# Designing a minibinder for a HEPN domain protein

The target is a HEPN domain protein from Pseudanabaena.

Target sequence: MTDIQKFIALANEEIETAELLVKAGRYRLYLSRSYYAMYYMSQALLLSEDFEASTHRGLFKLLGLHFVKTGKISNDLAKSLASAYDDQQMSDYNIRFEPTKEEALEAIFEAQKFIEFIYPMLDD

Starting binder sequence: MSEELFRIVRKYADRIENLDPDDPELYELRRALNKLVQFAFMGLLGDEEFFTPDELDEVERLADRDDREALVALARIAVRAVRRNARRLR

In silico complex, binder last:
Amino acid sequence: MTDIQKFIALANEEIETAELLVKAGRYRLYLSRSYYAMYYMSQALLLSEDFEASTHRGLFKLLGLHFVKTGKISNDLAKSLASAYDDQQMSDYNIRFEPTKEEALEAIFEAQKFIEFIYPMLDD
Amino acid sequence: MSEELFRIVRKYADRIENLDPDDPELYELRRALNKLVQFAFMGLLGDEEFFTPDELDEVERLADRDDREALVALARIAVRAVRRNARRLR
């Protein structure tokens, strides 16, 4: 399994975990899973063009420069990723953060949209 | 969404130097600054560079820190950038 394929597999695992957490009524934890699904898929995309990022901000810089500014990724998808990162930070560090089921399902949908858009770009 | 981030940064502009470390409003500011920085790195804040190259270097050094001094320094840079970009006609 290539490193790109490993990232794809990790992204899919995070989506499945997020769906299970929402079904179980664990809305607080889904945001981390939704973000990491997008994060792993972004890492796969960067690696497909021989870029590597070791930090979340490094990843955002490389995506911005090489995929957003060039029009390969829409501004809306890029904003979706940045918002998911902020939500993940909220879920990990703010005990008063109480997402609704509807917010959880929207976050999962946005993560799935991101993955589905990126997946065909990973053609080896 | 960018307009809301700019509004929050401006809301704290006159208070940055005197932010209470236990103030619940610090969380709102941290969240807005994190989004603003990420949007800036992704080129989502307009057609021109939102931060100058020197500001971006400093933002990168500050962004992984969670102490009050880093937050104040980052907020100061963000206020400067928001005000500079608001003065530019479209």
């Amino acid at each position: 399994m290539t490193d790109i394929q490993k990232f794809i597999a990790l992204a899919n695992e995070e989506i499945e975990t997020a769906e299970l957490l929402v079904k179980a009524g664990r809305y607080r934890l889904y945001l981390s899973r939704s973000y990491y699904a997008m994060y792993y898929m972004s890492q796969a995309l960067l690696l497909s063009e021989d870029f590597e990022a070791s930090t979340h901000r490094g990843l955002f810089k490389l995506l911005g420069l090489h995929f957003v500014k060039t029009g390969k990724i829409s501004n809306d998808l890029a904003k979706s990723l940045a918002s998911a990162y902020d939500d993940q930070q909220m879920s990990d560090y703010n005990i008063r953060f109480e997402p609704t089921k509807e917010e959880a399902l929207e976050a999962i949908f946005e993560a799935q949209k991101f993955i589905e858009f990126i997946y065909p770009m990973l053609d080896d | 969404m960018s307009e809301e981030l700019f509004r929050i940064v401006r809301k704290y502009a006159d208070r940055i130097e005197n932010l209470d470390p236990d103030d619940p409003e610090l969380y709102e500011l941290r969240r807005a600054l994190n989004k603003l920085v990420q949007f800036a790195f992704m080129g989502l804040l307009g057609d021109e560079e939102f931060f100058t190259p020197d500001e971006l270097d400093e933002v990168e050094r500050l962004a992984d820190r969670d102490d009050r001094e880093a937050l104040v320094a980052l907020a100061r840079i963000a206020v400067r950038a928001v005000r500079r970009n608001a003065r530019r006609l479209r």

Every structure and change in binding here is computed, not measured.

## 1. Position 60

Problem: Is it true that swapping E to K at binder position 60 would leave binding unaffected?

Solution: No, predicted binding drops. E60, in helix 3, forms a salt bridge with the target's K61. Reversing the charge probably turns attraction into repulsion, and the variant finds no reliable placement.

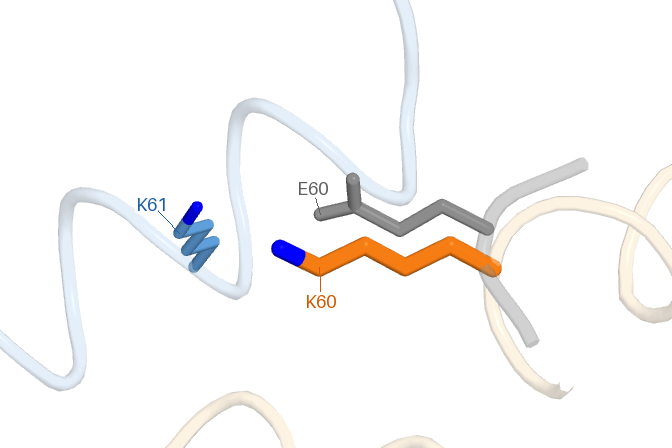
E to K at position 60 near K61, with the old side chain gray, the new one orange and target residues blue. In every panel, a dashed line is a polar contact in that particular model; a bond that most other predictions lack is treated as absent in the text.

## 2. Position 41

Problem: Is F to D at position 41 affinity-enhancing, affinity-reducing or affinity-neutral?

Solution: Affinity-neutral, by prediction. F41, in helix 2, lies against the target's R57 and K61. Aspartate keeps both contacts and adds a salt bridge to R57, perhaps offsetting the lost ring. The starting design remains the running best.

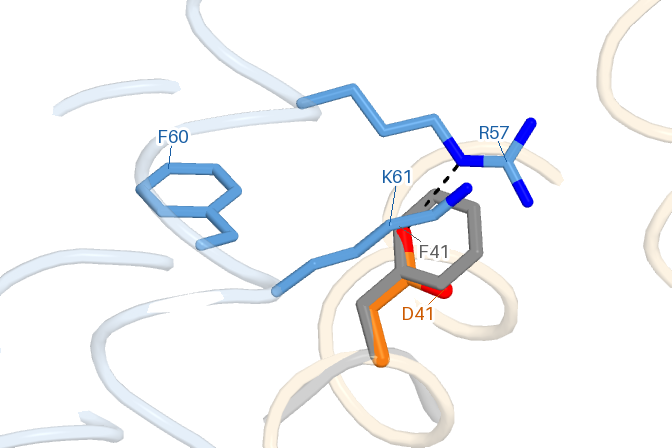
F to D at position 41, with target R57, F60 and K61.

## 3. Positions 41, 42 and 63

Problem: Is a variant with F to E at position 41, M to T at 42 and A to Q at 63 worse at binding than the running best?

Solution: Yes, far worse in the prediction, with no dependable pose. Shortening M42 may cost its hydrophobic contact with target F60 and A78. But F41 and A63, both beside target R57, change too, so the cause is unresolved.

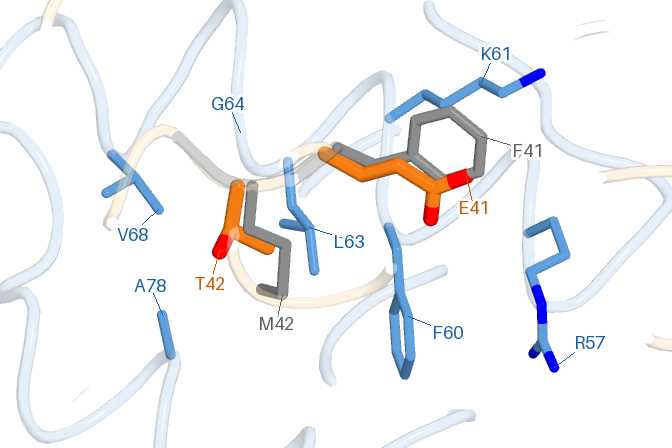
The swaps at 41 and 42, with target residues including R57, F60, K61 and A78.

## 4. Positions 31 and 38

Problem: Would R to W at position 31 plus Q to K at 38 make a stronger or a weaker candidate?

Solution: Weaker, it seems, and the modelled pose is uncertain. R31, in helix 2, forms salt bridges with target D86 and D87, which tryptophan cannot do. Lysine also brings a charge to where Q38 meets target F60 and Y85. Either could hurt.

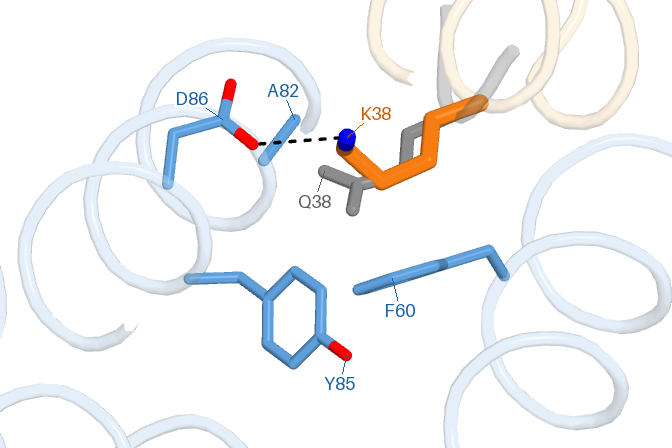
Q to K at position 38, with target F60, A82, Y85 and D86.

## 5. Position 43

Problem: Is it true that G to M at position 43 would leave binding unaffected?

Solution: No, binding is expected to fall. G43, in the loop after helix 2, only grazes target K69, so contacts hardly explain why the variant fails to settle. The loop may need glycine's flexibility or small size.

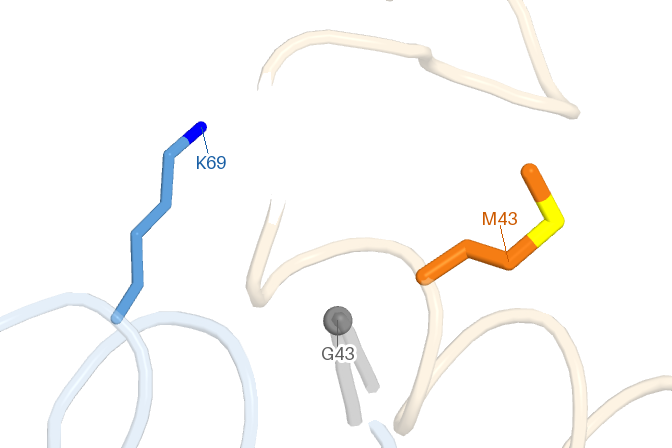
G to M at position 43, with target K69.

## 6. Position 63

Problem: How would you categorise the effect of A to E at position 63 on affinity?

Solution: Affinity-enhancing, as computed. A63, in helix 3, scarcely reaches target R57. The longer, acidic glutamate forms a salt bridge with it and a hydrogen bond to target H56, which likely explains the gain. Binder Q38 also bonds to H56. This variant becomes the running best.

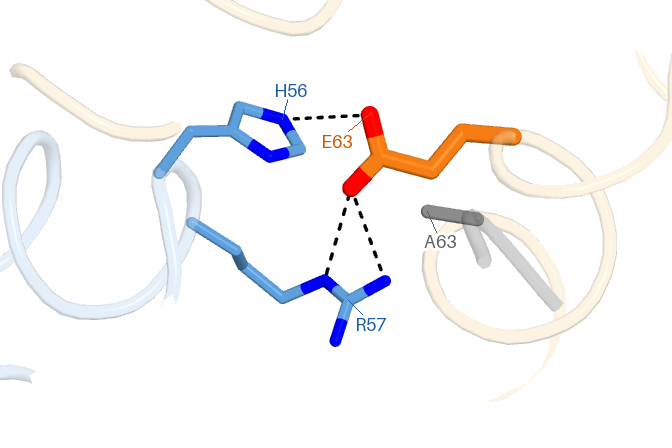
A to E at position 63, with target H56 and R57.

## 7. Position 27

Problem: Does the variant with Y to I at position 27 bind worse than the running best?

Solution: Yes, it is predicted to. This helix 2 position trades contact with target N94 for M90. Elsewhere, binder Q38 and E63 lose their hydrogen bonds to H56, and D64 its salt bridge to R57, which may account for the decline.

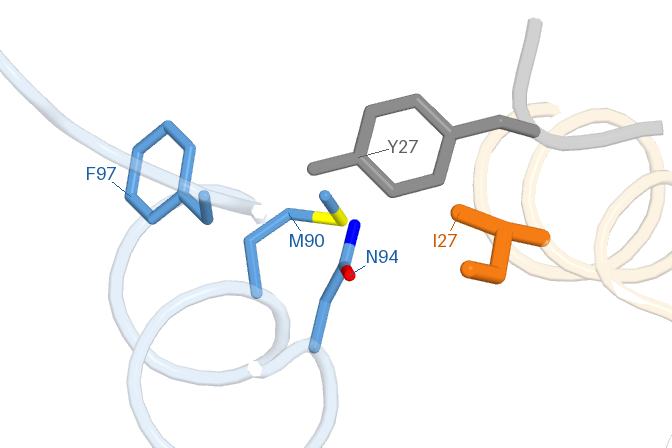
Y to I at position 27, with target M90, N94 and F97.

## 8. Positions 27, 31 and 41

Problem: Would Y to L at position 27, R to M at 31 and F to Q at 41 give a stronger or a weaker candidate?

Solution: Much weaker, the prediction suggests, with no trustworthy placement. Methionine cannot replace R31's salt bridges to target D86 and D87, while glutamine offers target R57 neither a ring nor a charge. No single swap can be blamed.

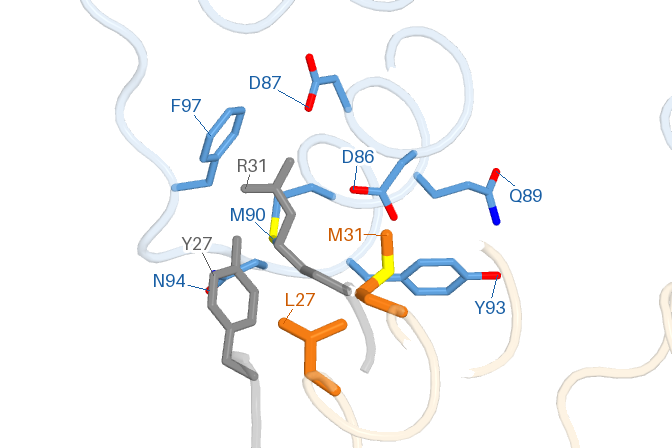
The swaps at 27 and 31, with target residues including D86, D87, M90 and N94.

## 9. Positions 22, 27 and 64

Problem: Is it true that D to E at position 22, Y to I at 27 and D to E at 64 would leave binding unaffected?

Solution: Yes, predicted binding is essentially unchanged. I27 again meets target M90. In the binder's loops, E22 brushes target R96 and E64 lacks D64's salt bridge to R57. The contacts do not explain why this fares better than I27 alone. The running best stands.

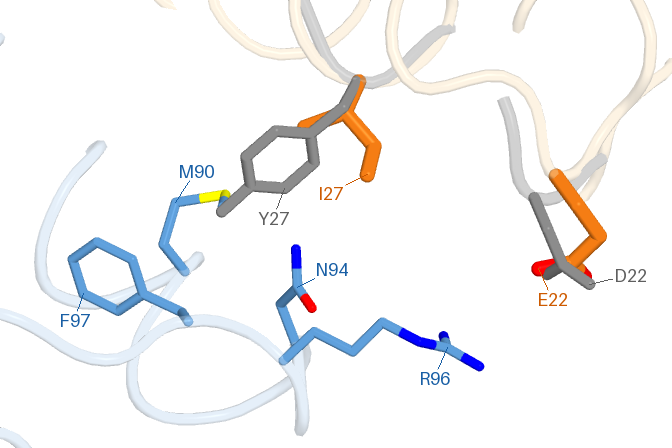
The swaps at 22 and 27, with target M90, N94, R96 and F97.

## 10. Positions 41 and 44

Problem: Categorise F to M at position 41 plus L to Y at 44: enhancing, reducing or neutral?

Solution: Strongly affinity-reducing in the model, which leaves the pose in doubt. Loop residue L44 nestles against target N75, A78 and K79, where tyrosine may be too bulky. Losing the F41 ring could also contribute.

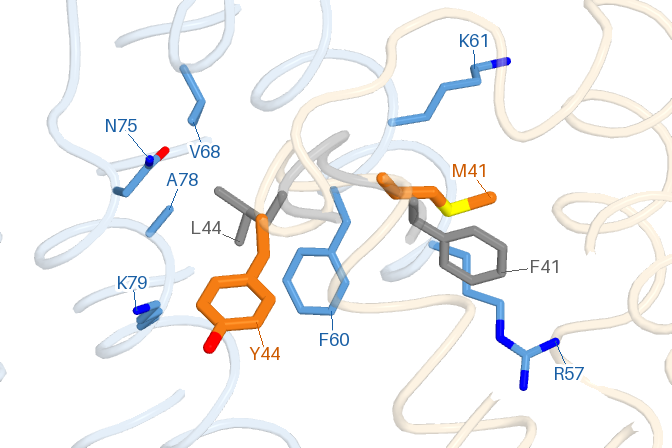
The swaps at 41 and 44, with target residues including R57, K61, N75, A78 and K79.

## 11. Position 35

Problem: Is the variant with K to I at position 35 worse at binding than the running best?

Solution: No, they are predicted to be comparable. In the running best, K35 of helix 2 touches target D86 without a salt bridge, and isoleucine preserves that contact. The swap is not kept.

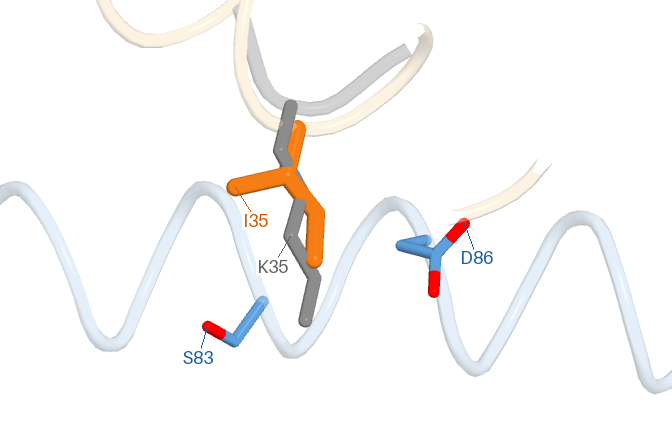
K to I at position 35, with target S83 and D86.

## 12. Positions 39 and 42

Problem: Would F to Q at position 39 plus M to I at 42 make a stronger or a weaker candidate?

Solution: Far weaker, by prediction. Q39 gives up the ring's contacts with target K79 and A82. Branched I42 keeps target F60 and A78 and gains L81, but loses G64 and A82. The binder shifts, and its R31 loses the salt bridge to D87. Together, the swaps probably unseat helix 2.

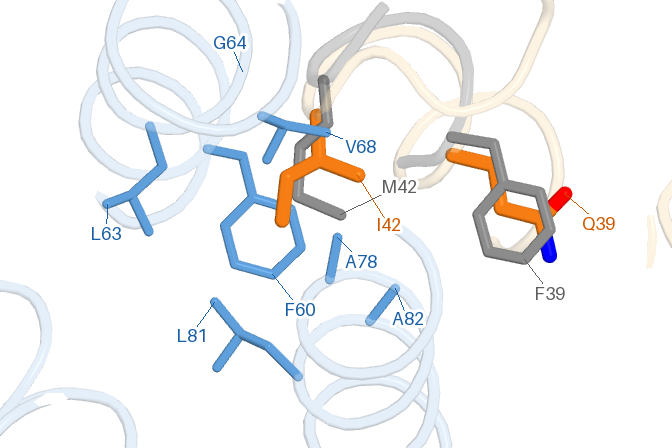
The swaps at 39 and 42, with target residues including F60, A78, L81 and A82.

## 13. Positions 27 and 39

Problem: Is it true that Y to I at position 27 plus F to Y at 39 would leave binding unaffected?

Solution: No, predicted binding rises. I27 meets target M90, and Y39 keeps a ring against target K79 and A82. Since I27 alone does worse, tyrosine appears to make the difference, though its unchanged partners do not show why. Both swaps join the running best.

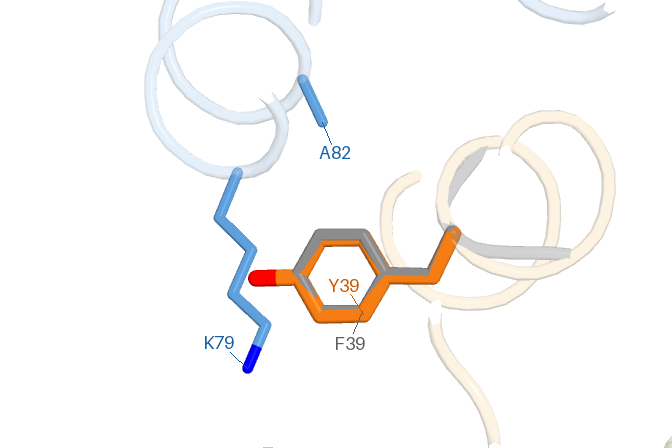
F to Y at position 39, with target K79 and A82.

## 14. Positions 35 and 41

Problem: Is K to I at position 35 plus F to D at 41 affinity-enhancing, affinity-reducing or affinity-neutral?

Solution: Affinity-reducing, as modelled, although each was neutral in an earlier design. D41 gains its salt bridge to target R57, and I35 still touches D86. However, hydrogen bonds from binder N34, E60 and E63 to target D86, R57 and H56 disappear, possibly outweighing that gain.

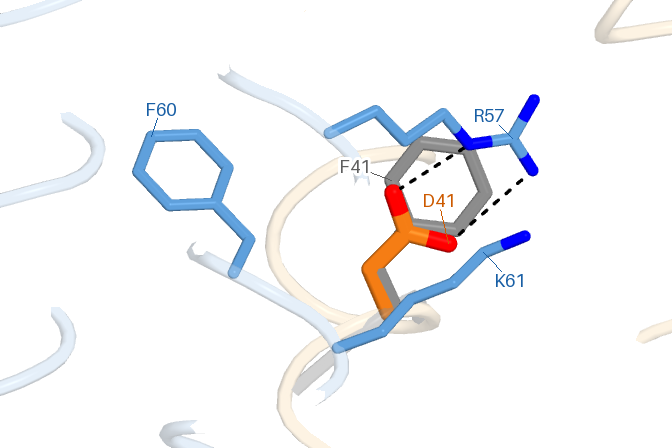
F to D at position 41, with target R57, F60 and K61.

## 15. Positions 38 and 77

Problem: Is a variant with Q to A at position 38 and I to V at 77 worse at binding than the running best?

Solution: No, the predictions are comparable. Small A38 keeps target F60 and trades Y85 for A82, while position 77, in helix 4, stays off the interface. New contacts along helix 2 may balance those lost by binder E60 and E63. Neither swap is kept.

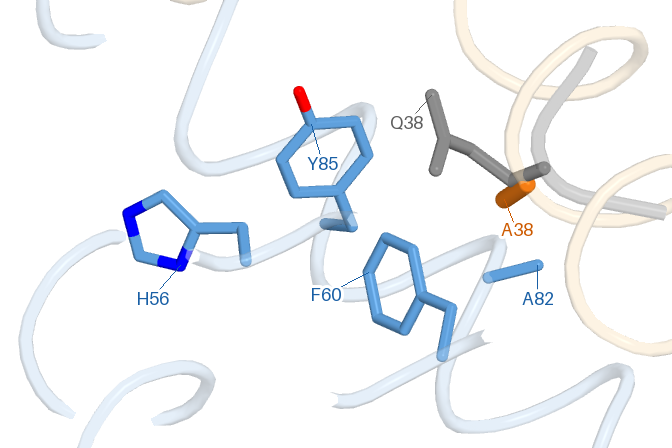
Q to A at position 38, with target H56, F60, A82 and Y85.

## 16. Positions 18, 38 and 41

Problem: Would N to E at position 18, Q to A at 38 and F to D at 41 give a stronger or a weaker candidate?

Solution: Stronger, the prediction suggests. A38 sits against target F60 and A82, and D41 reaches F60 while pairing with R57. Binder D22 and K35 gain salt bridges to R96 and D86, though E60 loses its bridge to K61. Loop residue E18 makes no lasting contact. Smaller side chains may let helix 2 sit closer, but no swap earns the credit alone. All three are kept.

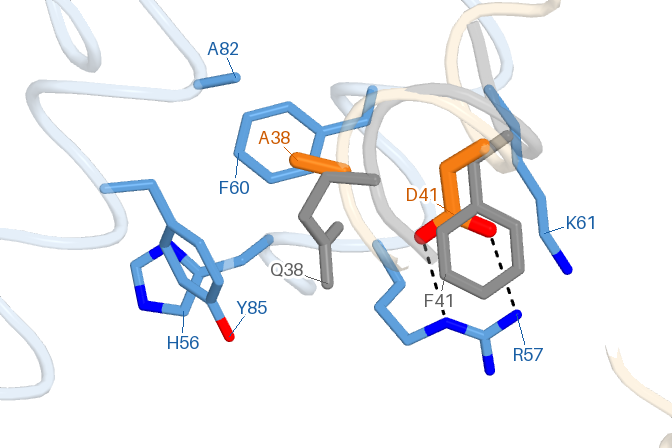
The swaps at 38 and 41, with target residues including R57, F60, K61 and A82.

## What this target wants

The best design overall carries E18, I27, A38, Y39, D41 and E63. It is predicted to bind far better than the start, with a confidently modelled interface.

Final sequence: MSEELFRIVRKYADRIEELDPDDPELIELRRALNKLVAYADMGLLGDEEFFTPDELDEVERLEDRDDREALVALARIAVRAVRRNARRLR

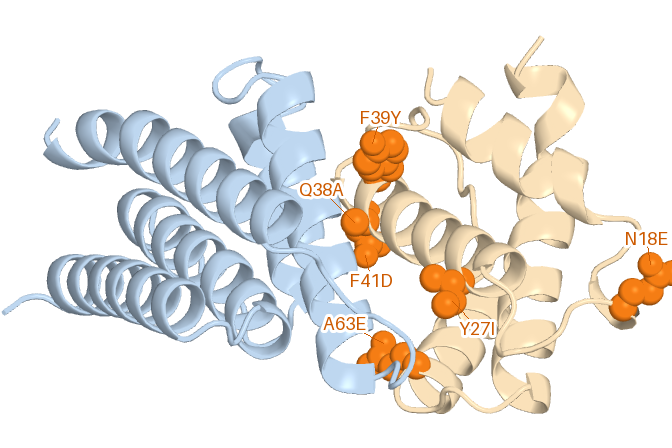
The final complex, with the target pale blue, the binder pale orange and changed side chains as orange spheres.

The predictions favor a binder whose helix 2 covers the target's F60, A78 and A82 with an aromatic ring at 39 and methionine at 42, followed by leucine at 44. Alanine suits position 38 in the final combination.

Around this patch, they favor complementary charges. Binder R31 and K35 face the target's acidic D86, with R31 also reaching D87. Binder D41 and E60 pair with R57, D22 and D66 with R96, and D47 with K69. Glutamate at 63 helps when introduced, although it is not among the final design's main contacts.

They disfavor lysine at 60 and methionine in place of G43. Replacing R31, M42 or L44, or removing the ring at 39, also looks risky, though those swaps appear only alongside others. I27 and D41 fare differently depending on their company, so each is best judged within the whole design.